# Mutating a minibinder against an Agromyces DUF222 protein

The starting design is a helical minibinder of 70 residues, modelled against a largely helical DUF222 domain-containing protein from Agromyces.

Target: MGDPVVDRATVKRRRLEAAEELSMLLGDTTACAIAKDGRSYPAGKFHEGRIAALGDLMRRIDADSTAERIADAAVELRAEWEHRVVPGGGESRDWESYRAGGVQALGEFALRGA

Starting binder: NLPSPERIKEIGEYLRKLLEENGVFSESILRIAIVFAKAGDFEGLINYLEDHIKGDLSEAKRKLKEMFSQ

The predicted pose of the binder on its target:
Amino acid sequence: MGDPVVDRATVKRRRLEAAEELSMLLGDTTACAIAKDGRSYPAGKFHEGRIAALGDLMRRIDADSTAERIADAAVELRAEWEHRVVPGGGESRDWESYRAGGVQALGEFALRGA
Amino acid sequence: NLPSPERIKEIGEYLRKLLEENGVFSESILRIAIVFAKAGDFEGLINYLEDHIKGDLSEAKRKLKEMFSQ
């Protein structure tokens, strides 16, 4: 069975799904979304990374982008995300999770260009 | 890089007012909008608001862009 054609709307939908998943992890407390500096939930940074990376992908494509163009952009962005370093030194678990989330989300789109 | 907790609170308060002024009282819509802000995703936030608010968002875009830049 063939998959639907990947276009900019597909990326937009996947990003909304990632935001919905994070919203569910935060529960029904809007105040907890403003949680203190650092950390709310171990999985939260991963989902934030997924959202951010798909946003980067959205900014690199447009309404006329082909599935191949989108996959190429995802490959480029994934490489950038994989080499991201934390300014000021050491890698924290939060930053590792954030980067892993971005790499995972972009990987879902990069496979179509491979 | 990512907005501070204090900035997210300001954005959240603005988003609640904006949504309510446009007849949207859903806490789940507000929470998802705040999630886009937490991720630092201005374009995602605006796209989401456009899906739920039918009015002119020019002023909201300007204000939110300013808040994301500060």

The binder's second helix lies across the target, with V35, F36 and A39 against a mostly nonpolar patch that includes target L16, A19, L22 and I51. Nearby, binder D41 and D51 form salt bridges with target R15 and K12. All structures and binding effects here, however plausible, are computed rather than measured. Each variant is compared with the baseline, the best design up to that point.

## The second helix and its adjoining loop

Scoring of R31S with K38R places the variant far below the baseline in predicted binding. In the starting design, binder R31 and K38 hydrogen-bond to the backbone of target G27 and A33, respectively. Serine has much less reach, and arginine has a bulkier charged tip than lysine. The variant has no reliable docked structure, so neither change can be singled out.

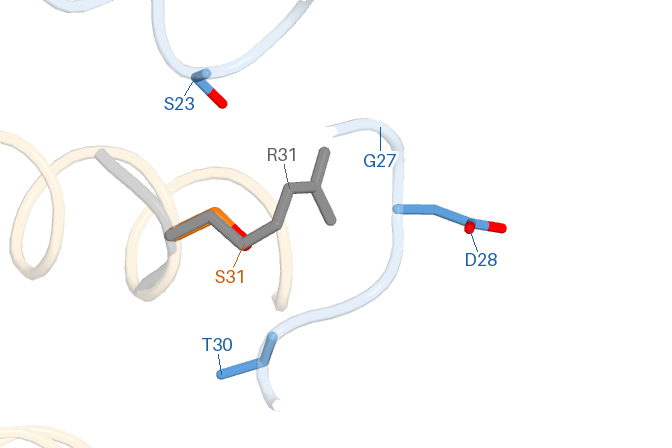
R31S near target S23, G27 and D28, with the variant overlaid on the earlier pose, the old side chain gray, the new one orange and target residues blue. These views use one predicted model apiece and draw its polar contacts as dashes; the text counts only contacts that most of the models share.

Given V35A, the binder is predicted to bind much better. Valine in the second helix touches target A19, L22 and S23, while alanine keeps A19 and L22, and binder K38 gains contact with target E48. The smaller side chain probably lets the helix settle more comfortably, and alanine also favors helices more than branched valine does. V35A enters the baseline.

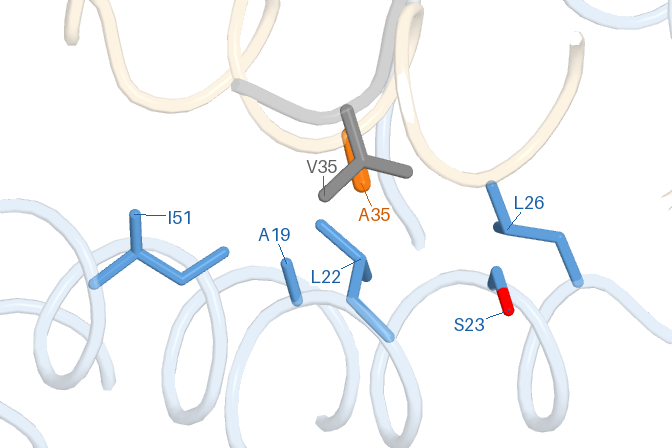
V35A beside target A19, L22 and S23.

When F36Y and D41Q are introduced, predicted binding is severely weakened. Binder F36 rests against target R15, L16, A19 and I51, and D41, in the following loop, pairs with target R15 and R59. Tyrosine could push a hydroxyl into nonpolar surroundings, while glutamine removes the negative charge. With no dependable model of the complex, either explanation remains possible.

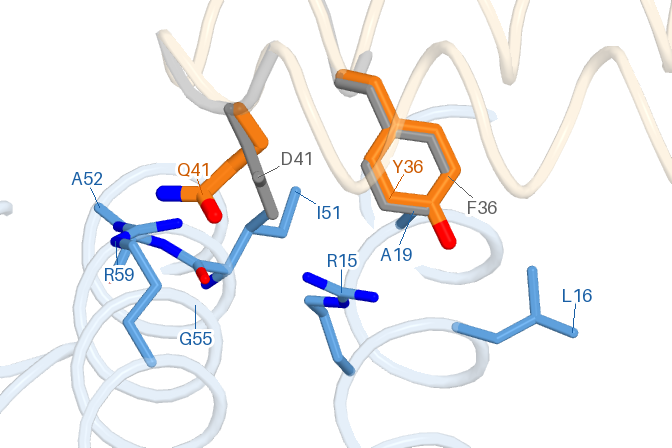
F36Y and D41Q near target R15, L16, I51 and R59, with the variant overlaid on the earlier pose.

For E27D, the computed verdict is essentially no change. Neither acid at this second-helix position holds a persistent contact with the target, which probably explains why shortening it matters little. The baseline keeps E27.

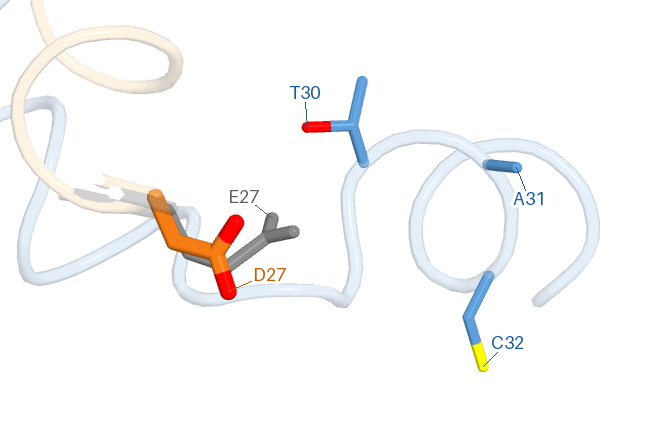
E27D near target T30, A31 and C32.

## The N-terminal region and the central patch

Assuming the binder acquires L2I and R16K, the modelled complex is about as stable as before. In the N-terminal loop, leucine touches target Y98, and isoleucine adds W95. In the first helix, R16K trades a glancing contact with target A31 for one with C32, while binder I8 picks up target A35. Both mutations conserve side-chain character, and neither is kept.

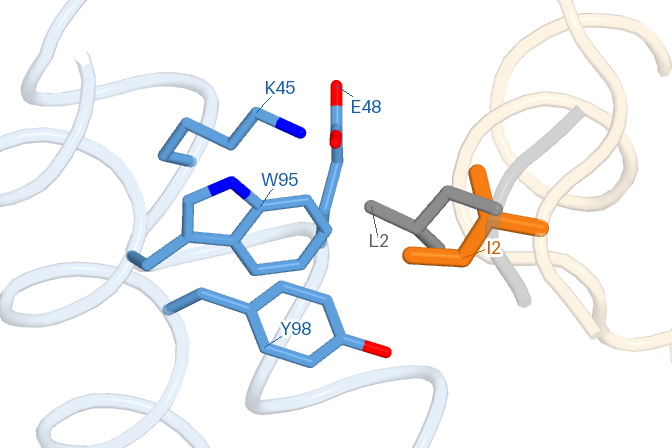
L2I near target K45, W95 and Y98.

F36L with D41G scores far below the baseline in predicted binding. Leucine retains only target A19 among the ring's partners, and glycine gives up the salt bridges to target R15 and R59 along with the I51 contact. Binder L2 and K38 also lose target Y98 and E48, although binder D51 regains its pairing with target K12. Lost packing and lost charge may both contribute.

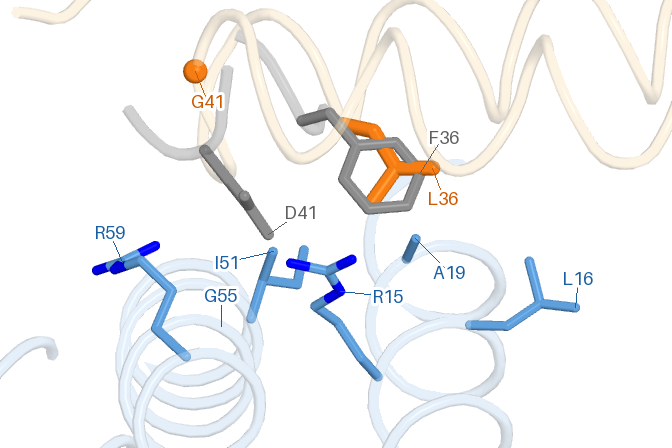
F36L and D41G near target R15, A19, I51 and R59.

If the binder is given I8L and I32Y, it is expected to bind much worse. Binder I8, in the first helix, has no lasting target contact, whereas I32, in the second, lies against target E20 and S23. A tyrosine ring may be too large there, but the variant yields no trustworthy pose to confirm this.

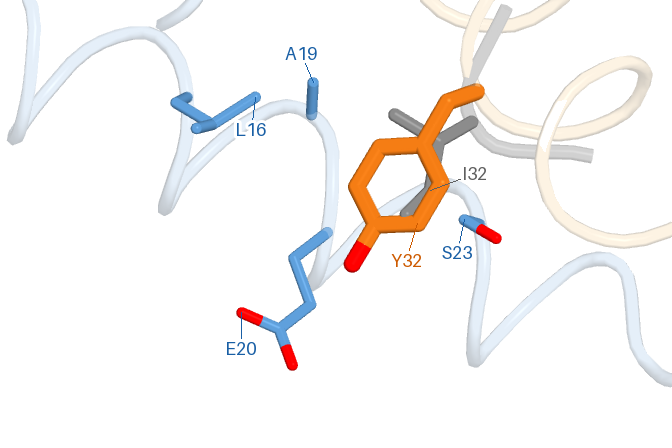
I32Y near target A19, E20 and S23.

With L2F and E43D introduced, predicted binding improves. Where leucine reaches only target Y98, phenylalanine also touches K45, D94 and W95. In the third helix, aspartate preserves glutamate's salt bridge with target R59. The broader packing of a ring against aromatic neighbors is the more visible explanation, though the mutations are not tested separately. Both join the baseline.

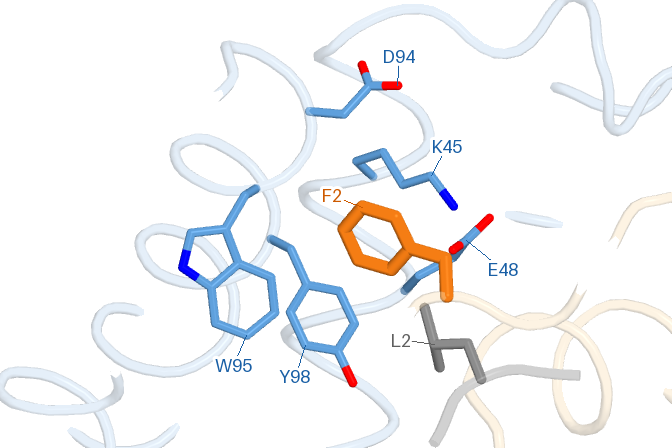
L2F among target K45, D94, W95 and Y98.

The predicted verdict on I8L with I32V is little change. Binder position 8 goes from grazing target D37 to resting on target I34, and valine at 32 keeps target E20 and S23 while adding A19. Binder A35 gains target S23, but F2 loses target D94 and W95. I8L is tolerated here, which points to tyrosine as the likelier problem in the earlier pair, although the baseline has since changed. Neither mutation is adopted.

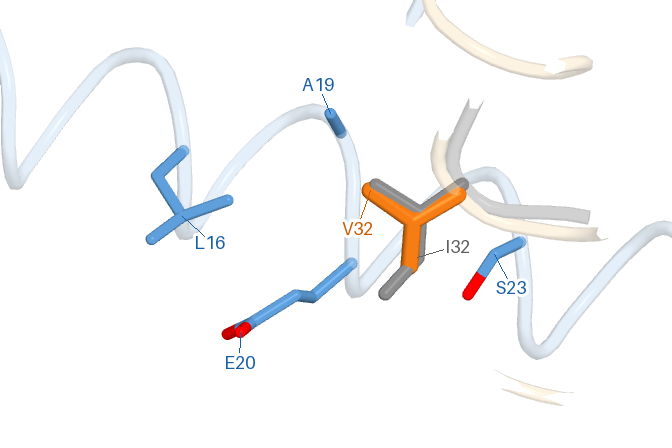
I32V beside target A19, E20 and S23.

## Along the second helix and into the third

Should the binder acquire R31G and A35L, the complex is expected to be far less stable. Glycine removes the side chain lying against target S23, G27 and D28, and may loosen the helix. Leucine adds bulk where alanine meets target A19 and L22. Crowding would agree with the V35A result, but without a credible docked model the two effects cannot be separated.

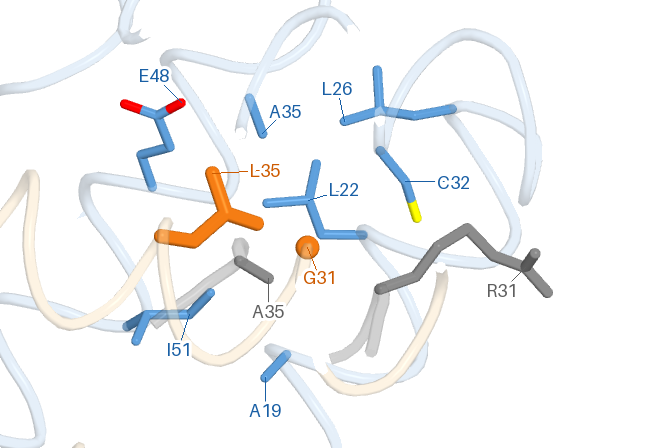
A35L and R31G, with target A19, L22, L26 and I51 drawn.

K38N ranks below the baseline in predicted binding. The binder's lysine lies along target L26 and E48 and forms salt bridges with target D37 and E48. Asparagine only brushes L22, L26 and E48. Elsewhere, binder A35 gains target S23 and F2 loses target D94. This single mutation suggests that the site benefits from lysine's length and positive charge.

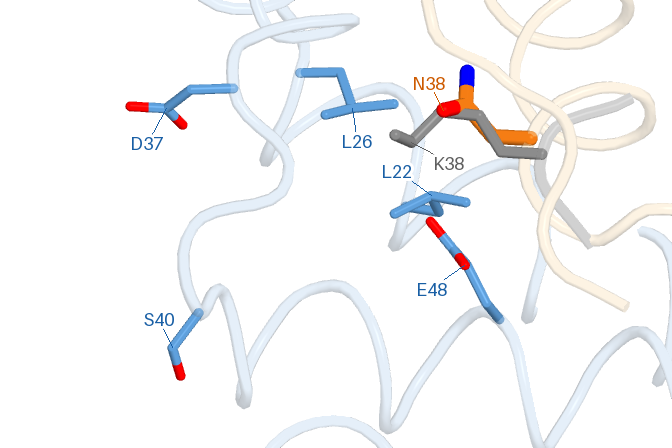
K38N near target L26, D37 and E48.

Given A39P, the binder is predicted to bind less well. Both residues touch target E48 and I51, and binder I34 even gains target A31, so the contacts do not explain the decline. Proline lacks a backbone NH and may distort the end of the second helix.

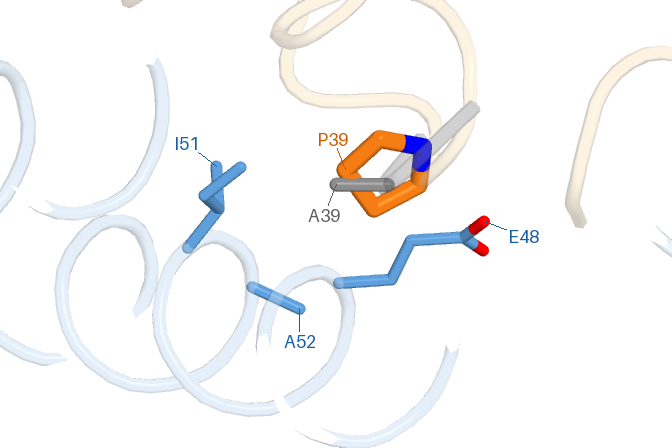
A39P beside target E48, I51 and A52.

When R31K and N47D are introduced, modelled binding is strengthened. Arginine's contacts with target S23, G27 and D28 give way to a lysine hydrogen bond to the backbone of target L26 and packing against T29. In the third helix, asparagine's hydrogen bond to target K12 is replaced by an aspartate that still touches K12 and forms a salt bridge with target R15. An extra acid plausibly suits this basic patch, but either mutation could account for the gain. Both are carried forward.

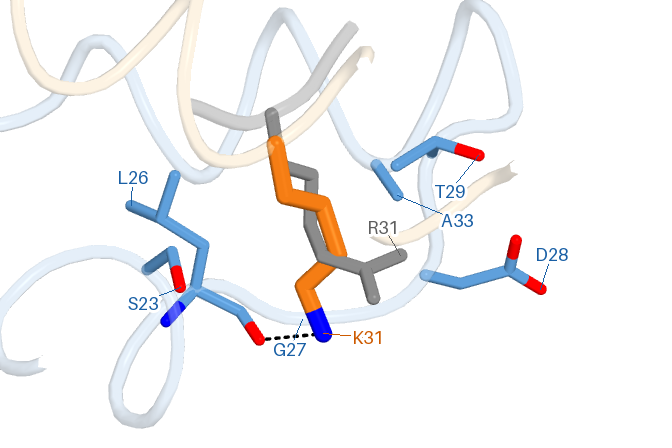
R31K near target L26, G27, D28 and T29.

For K38A with G44K, the computed verdict is severe impairment. Alanine cannot supply the salt bridge to target E48 and has little reach toward L26. Binder G44, in the third helix, sits just within reach of target R15, so lysine there could bring both crowding and charge repulsion. No reliable pose emerges. The K38N result makes the loss of K38 a likely contributor, without clearing G44K.

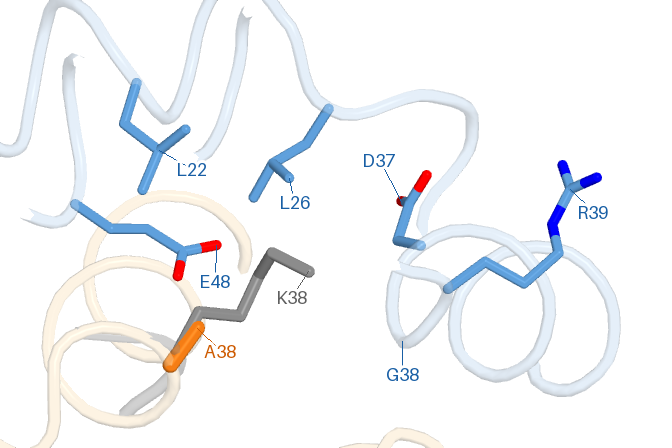
K38A near target L26, D37 and E48, with the variant overlaid on the earlier pose.

## The binder's loops at the aromatic and basic patches

With F2Y and D41A, the complex is predicted to be less stable. Tyrosine keeps target Y98 and hydrogen-bonds to it, but loses K45 and W95. Alanine drops the salt bridges to target R15 and R59, only skimming R15 and I51. Binder D43 takes over from D47 in pairing with target R15, and binder A35 gains target S23. These adjustments apparently fail to offset the losses, and neither mutation is kept.

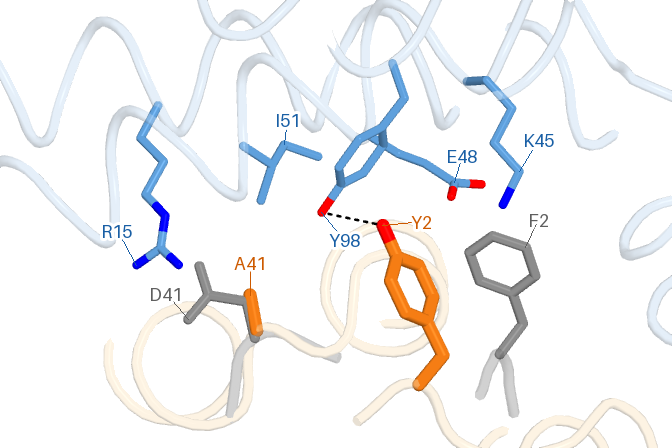
F2Y and D41A near target R15, K45, I51 and Y98, with the earlier binder overlaid on the new pose.

F2W comes out about level with the baseline in predicted binding. Tryptophan keeps phenylalanine's contacts with target K45, W95 and Y98 and adds D94. The larger ring seems to fit without offering a clear advantage, and F2 stays.

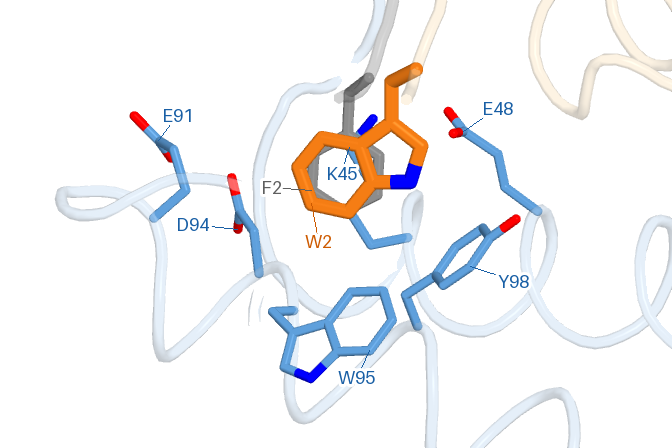
F2W among target K45, D94, W95 and Y98.

## What the target favors

The best design carries L2F, R31K, V35A, E43D and N47D. Its interface is modelled with confidence, and its predicted binding is far better than that of the starting design.

Final binder: NFPSPERIKEIGEYLRKLLEENGVFSESILKIAIAFAKAGDFDGLIDYLEDHIKGDLSEAKRKLKEMFSQ

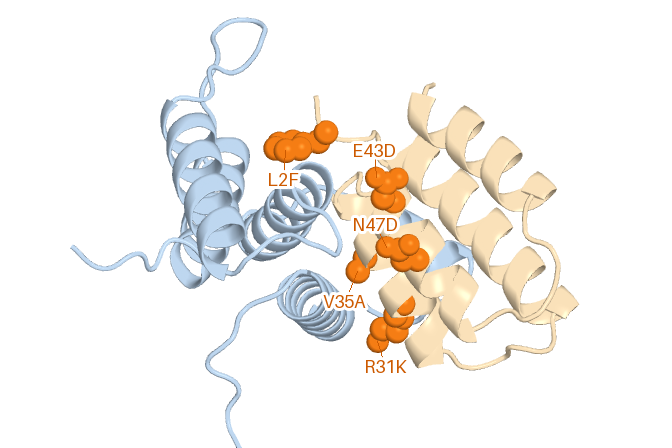
The whole final complex, with the target pale blue, the binder pale orange and the side chains that differ from the start shown as orange spheres.

The predictions favor a closely fitting second helix. Binder position 35 prefers alanine against target A19 and L22, position 39 prefers alanine to proline beside target I51, and position 32 accepts isoleucine or valine. Lysine at 38 provides reach and charge toward target E48. These preferences, apart from that at 32, rest on single mutations.

Paired mutations give more tentative support to phenylalanine at binder 36 against target L16, A19 and I51, lysine at 31 near the target's L26 backbone, and acids at 41, 43 and 47 facing target R15 and R59. At binder position 2, phenylalanine or tryptophan suits target W95 and Y98.

The predictions argue against added bulk at binder positions 32 and 35, proline at 39, and short side chains at 31 or 38. They also caution against replacing F36, removing the charge at 41, or placing a positive charge at 44 beside target R15.